Reading a nanobody against a PUA domain, one step at a time

The target is a PUA domain-containing protein from Haloarchaeaceae, possibly one domain of a longer chain: MTDRELRGLRRSADYQFGRGAGATLFTPADDLEVTHTSSGRPRQVHDGDGRVVTYGNDGRFRLGPAGGTRLADGFAAPRHRVVVGDESEPFVREGRNVFAKFVQRADPELRPGDEVLVMHAEGTLLAVGRAELPGDGMGDFETGMAVKVRQGIEG
The binder is a nanobody of 121 residues, and its starting sequence is: QVQLVESGGGLVQAGGSLRLSCAASGYTSSIRFVGWFRQAPGKEREGVAAMIIDDNELLYADSVKGRFTISRDKGKNTVYLQMDSLKPEDTATYYCAAVSIPGGGRGIYHWGQGTQVTVSS

Numbers simply count along each chain, so they do not follow an antibody numbering scheme. The target patch discussed here is built mostly from loops: P108 to P112, E132 to G137, and D140 to G144, with R60, G113 and D114 on neighbouring strands. It mixes greasy side chains (L133, P134, F141), positive charge (R60, R111) and negative charge (D114, E132, D136, E142). PUA domains are best known for binding RNA.

Every structure and every outcome below is computed by a structure prediction model; none has been tested at the bench. For the starting nanobody, the model finds no placement on the target that it trusts, so its contacts cannot be read. Each step changes the best design so far, called the reference.

What happens if two greasy binder residues, F33 in CDR1 and L59 in CDR2, both become isoleucine (F33I, L59I)? With no trusted placement, we cannot say what either old residue touches. Predicted affinity falls, and the reference stays as it was. The new version has no reliable placement either, so the contacts offer no explanation.

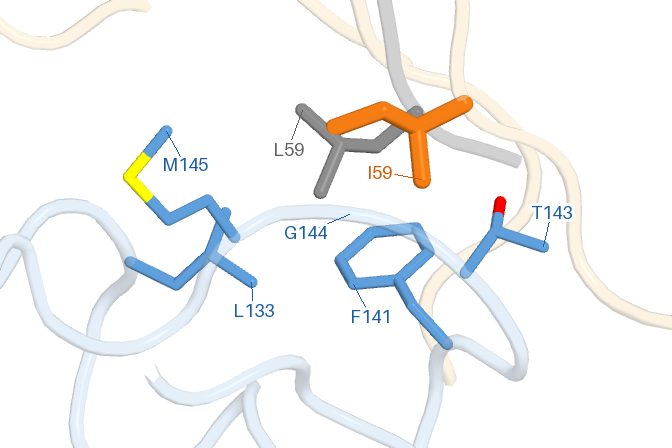
L59I in the binder, near target residues L133, F141, T143, G144 and M145; the old side chain is gray, the new one orange and the target blue. Each close-up shows one of several predicted models, with close polar atoms joined by dashes; some don't hold up in repeat predictions, and the text doesn't count them.

What if D55 in CDR2 becomes lysine (D55K) while S100 in CDR3 becomes glycine (S100G)? The old contacts are again unknown. Predicted affinity rises, and K55 and G100 join the reference. The model now commits to a placement, in which K55 forms a salt bridge with the target's E132, although it also sits near the like-charged R130. G100 has no lasting contact. A likely reason is charge: lysine attracts E132, where aspartate would repel it. The two changes came together, so the credit cannot be divided.

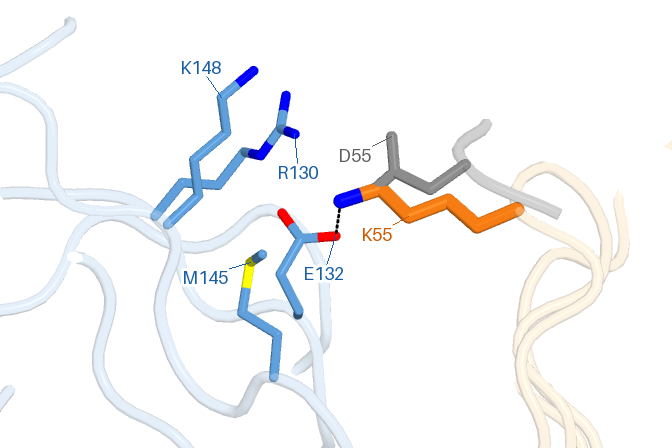
D55K in the binder, with target residues R130, E132, M145 and K148.

Can the CDR2 leucine be larger, and can a CDR3 glycine carry a ring (L59F, G107Y)? In the reference, L59 packs against the target's L133, F141, T143 and G144, and the backbone of G107 hydrogen-bonds to R111. Predicted affinity falls a long way, so neither change is kept. The trusted placement is lost, leaving no new contacts to read. Perhaps the added bulk is hard to fit at one or both positions.

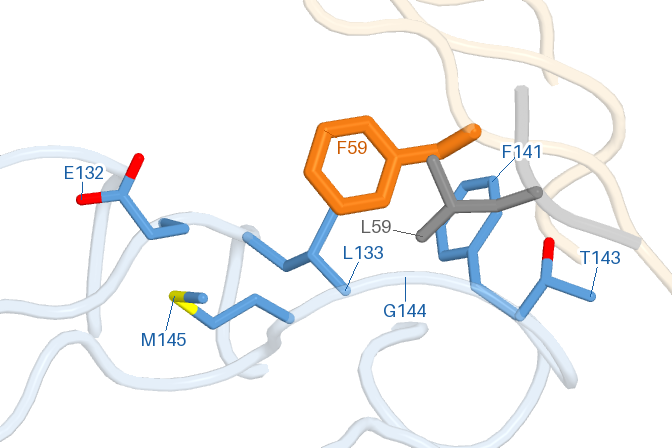
L59F in the binder, with target residues E132, L133, F141, T143, G144 and M145.

What if the same leucine becomes a smaller, more polar threonine, while F33 is trimmed to valine (F33V, L59T)? F33 packs on L133 and P134 of the target, and L59 keeps the four neighbours just described. Predicted affinity drops steeply, and the reference is unchanged. Once more the model gives no dependable placement. Both changes remove greasy surface facing a greasy part of the target, which may be why.

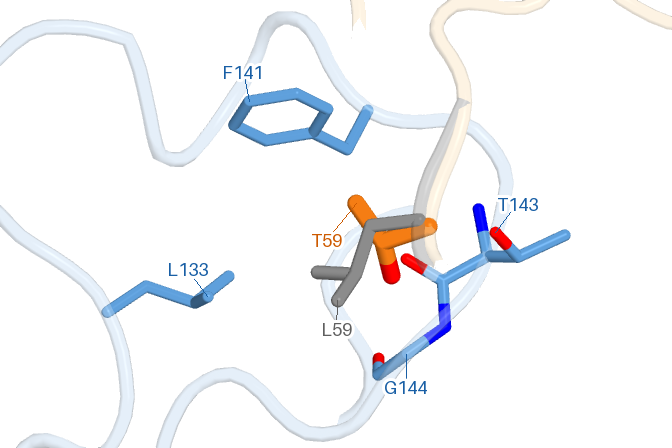
L59T in the binder, laid onto the earlier design's pose, with target residues L133, F141, T143 and G144.

How does the interface take a polar side chain at A50 in CDR2 and an aromatic one at I108 in CDR3 (A50N, I108F)? A50 packs on the target's F141, while I108 only grazes R111. The result is a large fall in predicted affinity, and the reference keeps A50 and I108. No confident placement remains. Asparagine is larger and more polar than alanine, a poor match for F141, but I108F could equally share the blame.

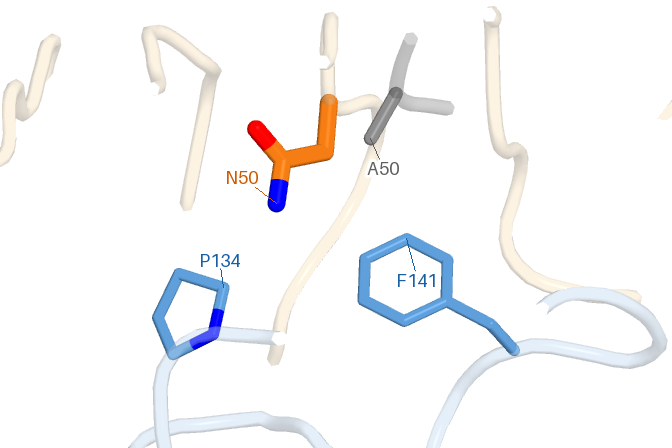
A50N in the binder, with target residues P134 and F141.

What if L59 becomes proline and the CDR3 arginine R106 becomes leucine (L59P, R106L)? L59 still packs on L133, F141, T143 and G144. R106 does several jobs: it packs on the target's R60 and R111, hydrogen-bonds through its side chain to the backbone of E109, and forms a salt bridge with D114, despite lying close to the like charge of R111. Predicted affinity falls heavily, and both changes are dropped. The placement is no longer trusted. Leucine cannot replace the charge that pairs with D114, which probably contributes, though L59P may matter as much.

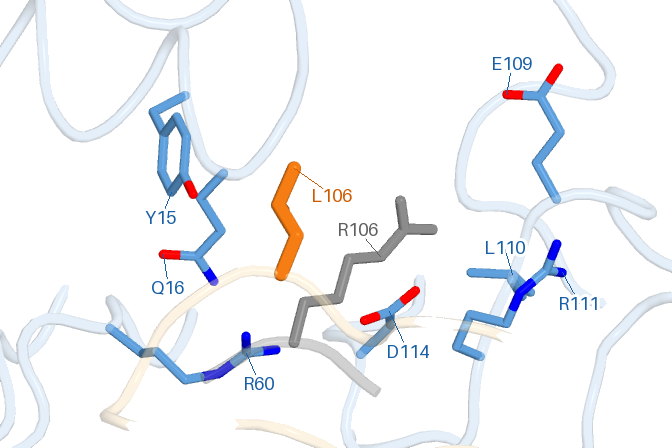
R106L in the binder, with target residues Y15, Q16, R60, E109, L110, R111 and D114.

What do three changes to greasy residues do together: I52L in CDR2, with I101S and I108A in CDR3? I52 packs on the target's L133, I101 packs on P112, and I108 just grazes R111. Predicted affinity rises by a large margin, and L52, S101 and A108 enter the reference. Yet the contacts barely move: L52 still packs on L133, A108 still grazes R111, and S101 loses the contact with P112. These contacts do not explain the gain, and nothing here shows which change earned it.

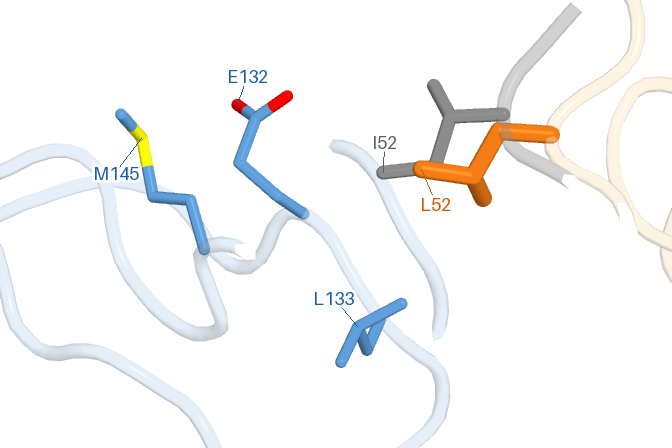
I52L in the binder, with target residues E132, L133 and M145.

Can other greasy shapes stand in at F33 and V99 while L58 loses its side chain (F33M, L58G, V99I)? F33 packs on L133 and P134, L58 lightly touches T143, and V99 in CDR3 packs on R111, P112 and P134 of the target. Predicted affinity plunges, so all three old residues stay. The model cannot settle on a placement. Methionine and isoleucine are still greasy, so shape may count here as well as greasiness, but three changes at once leave that open.

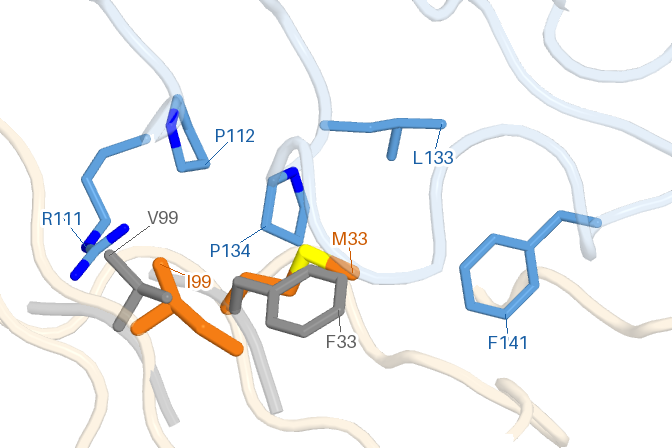
F33M and V99I in the binder, with target residues R111, P112, L133, P134 and F141.

What if three CDR3 residues change at once: G104S, G107I and Y109E? G104 has no lasting contact, and the backbone of G107 hydrogen-bonds to R111. Y109 packs on R111 and P134, and its side chain hydrogen-bonds to the backbone of G135 and D136. Predicted affinity falls sharply, and the reference holds. No trusted placement survives. Glutamate brings a negative charge close to D136 and gives up the aromatic ring, a plausible part of the loss.

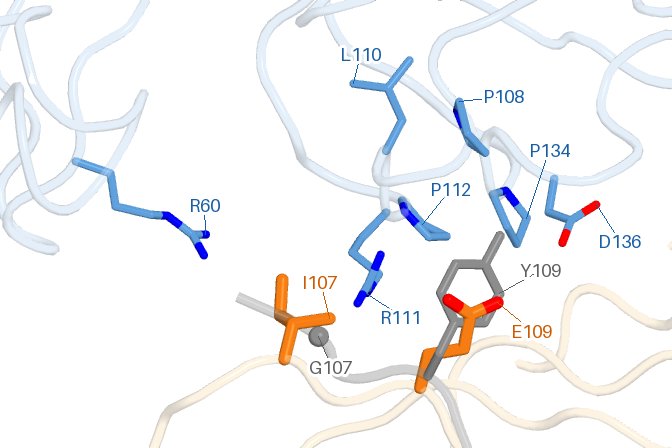
Y109E and G107I in the binder, laid onto the earlier design's pose, with target residues R60, P108, L110, R111, P112, P134 and D136.

How do larger rings in CDR2 combine with a tyrosine that loses only its hydroxyl (L58W, L59Y, Y109F)? L58 lightly touches T143, L59 packs on L133, F141, T143 and G144, and Y109 has the contacts just listed. Predicted affinity falls far below the reference, which is kept. This time the placement can be read. W58 touches T143 no more firmly than before. Y59 packs on L133, F141, G144 and M145 and hydrogen-bonds to the backbone of M145, but it loses T143. F109 still packs on R111 and P134 without the hydrogen bonds. Elsewhere, F33 gains P112, L52 trades L133 for E132, and K55 nears R130. The missing hydroxyl on F109 may cost something, since the hydrogen bonds go with it.

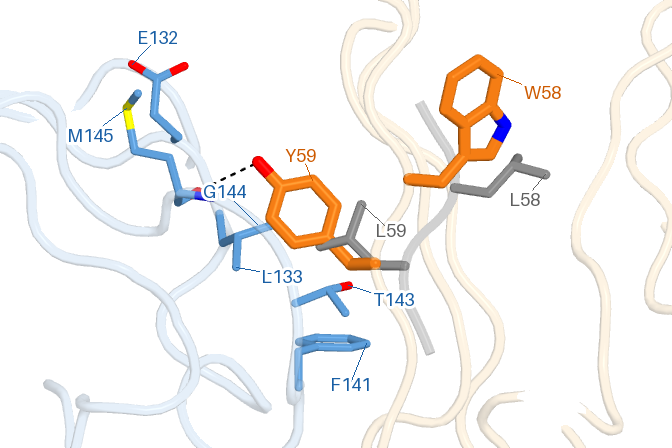
L59Y and L58W in the binder, with target residues E132, L133, F141, T143, G144 and M145.

What if L59Y is paired instead with a histidine in the CDR3 glycine run (L59Y, G105H)? L59 packs on its usual four target residues, and G105 has no lasting contact. Again predicted affinity falls by a wide margin, and the reference stands. Y59 keeps L133, F141 and G144 and hydrogen-bonds to the backbone of M145, but loses T143. H105 brushes R60. L52 no longer packs on L133, and K55 comes close to R130. Tyrosine's extra size may disturb its neighbours, so that a new hydrogen bond is not enough to compensate.

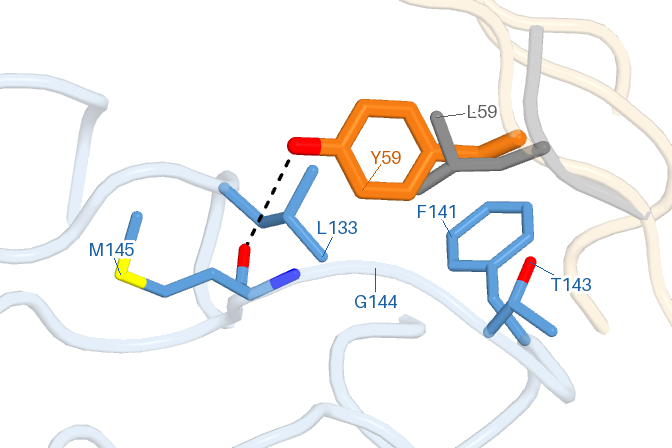
L59Y in the binder, with target residues L133, F141, T143, G144 and M145.

Could histidine, a more polar ring, replace F33 while E57 in CDR2 becomes proline (F33H, E57P)? F33 packs on L133 and P134, and E57 lightly touches G144. Predicted affinity falls greatly, and both changes are set aside. The model offers no confident placement. Histidine is a weaker match than phenylalanine for greasy L133 and P134, though E57P could also be responsible.

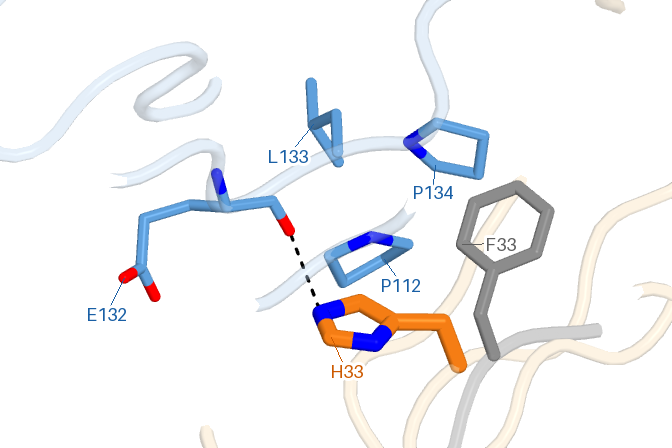
F33H in the binder, with target residues P112, E132, L133 and P134.

Does K55 need its charge? Here it becomes leucine, while G105 becomes glutamate (K55L, G105E). K55 holds the salt bridge with the target's E132, and G105 has no lasting contact. Predicted affinity falls by a large amount, so K55 and G105 remain. L55 packs on M145, E105 brushes R60, and E57 hydrogen-bonds to the backbone of M145, while the binder's R32 ends up near the like-charged R130. The lost salt bridge is the likeliest cost, as leucine has no charge to offer E132.

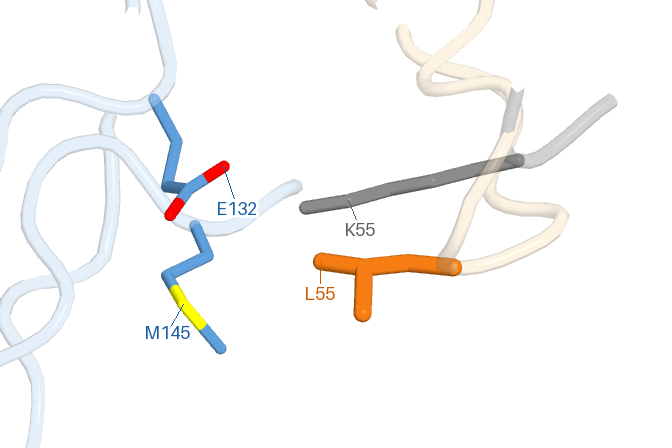
K55L in the binder, with target residues E132 and M145.

What if K55 becomes isoleucine, with V99F and G105E alongside it (K55I, V99F, G105E)? K55 pairs with E132, V99 packs on R111, P112 and P134, and G105 touches nothing steadily. Predicted affinity collapses, and the reference is untouched. No placement can be trusted. Losing the charge at 55 is again a reasonable suspect, but the larger ring at 99 cannot be ruled out.

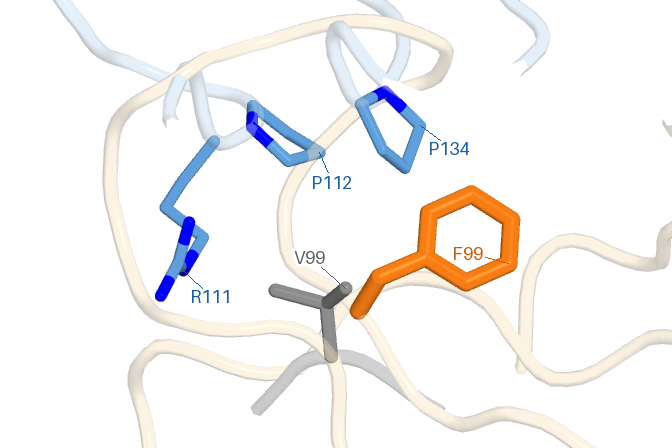
V99F in the binder, laid onto the earlier design's pose, with target residues R111, P112 and P134.

What do two small polar residues do at the edge of the interface (E57T, G104S)? E57 lightly touches G144, and G104 has no lasting contact. Predicted affinity rises, and T57 and S104 join the reference. Neither new residue makes a steady contact with the target, and L59 even stops packing on T143. The contacts do not explain this gain.

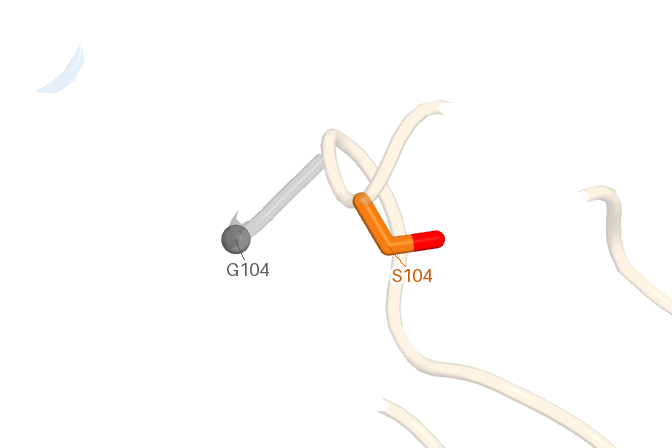
G104S in the binder, with the old binder laid onto the new pose; no target residue is close enough to be drawn.

What if isoleucine goes in at both L52 and Y109 (L52I, Y109I)? L52 packs on L133. Y109 now hydrogen-bonds through its side chain to the backbone of P108, L110, G135 and D136, and packs on E109, P134 and D136. Predicted affinity falls a long way, and the reference keeps both residues. I52 only skims E132 and L133, and I109 has no lasting contact. F33 also loses F141, and P102 loses D114. Isoleucine cannot form tyrosine's side-chain hydrogen bonds, which probably accounts for part of the fall.

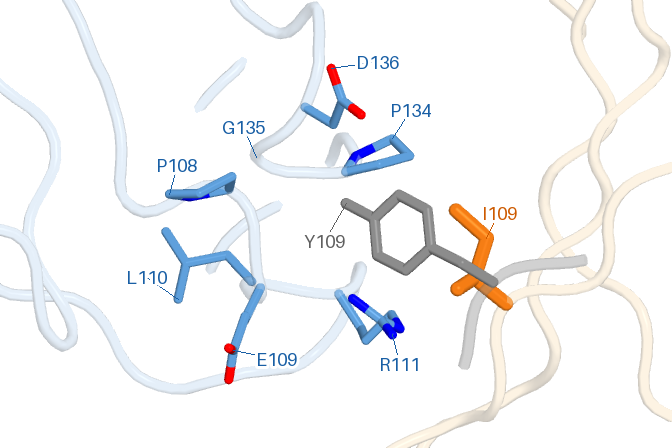
Y109I in the binder, with target residues P108, E109, L110, R111, P134, G135 and D136.

The best design overall is therefore the reference carrying D55K, S100G, I52L, I101S, I108A, E57T and G104S, with predicted affinity far above the start: QVQLVESGGGLVQAGGSLRLSCAASGYTSSIRFVGWFRQAPGKEREGVAAMLIDKNTLLYADSVKGRFTISRDKGKNTVYLQMDSLKPEDTATYYCAAVGSPGSGRGAYHWGQGTQVTVSS

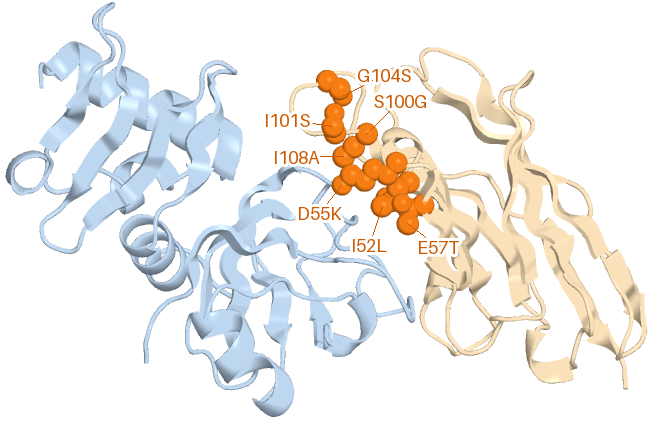
The whole final complex, with the target pale blue, the binder pale orange, and the side chains that differ from the start shown as orange spheres.

What does this target want from a binder? Every step made at least two changes, so these lessons are what the predictions favor, not proof about single residues. They favor a greasy CDR1 and CDR2 surface against L133, P134 and F141: phenylalanine at 33, small alanine at 50, and leucine at 52 and 59. Each replacement tried at 33 (I, V, M, H) and at 59 (I, F, T, P, Y) came with a fall. Beside that surface, they favor a positive charge at 55 to meet E132; greasy L and I there both came with large falls.

In CDR3, the predictions favor tyrosine at 109, where both the ring and the hydroxyl seem useful: E, F and I all came with falls. They also favor valine at 99, against R111, P112 and P134, and arginine at 106, to pair with D114. P102 packs on R60, R111, G113 and D114 in the final model, but it was never changed, so its importance is untested. Small alanine at 108 arrived with a gain, while phenylalanine there came with a fall.

The things to avoid are bulk at G107, histidine or glutamate at G105, polar asparagine at 50, and a negative charge at 109, all with the doubt that shared changes bring. Serine at 104 came with a fall in one combination and a rise in another, so its neighbours matter when judging it. At 57, threonine accompanied a gain and proline a fall, but neither result has a clear explanation in the contacts.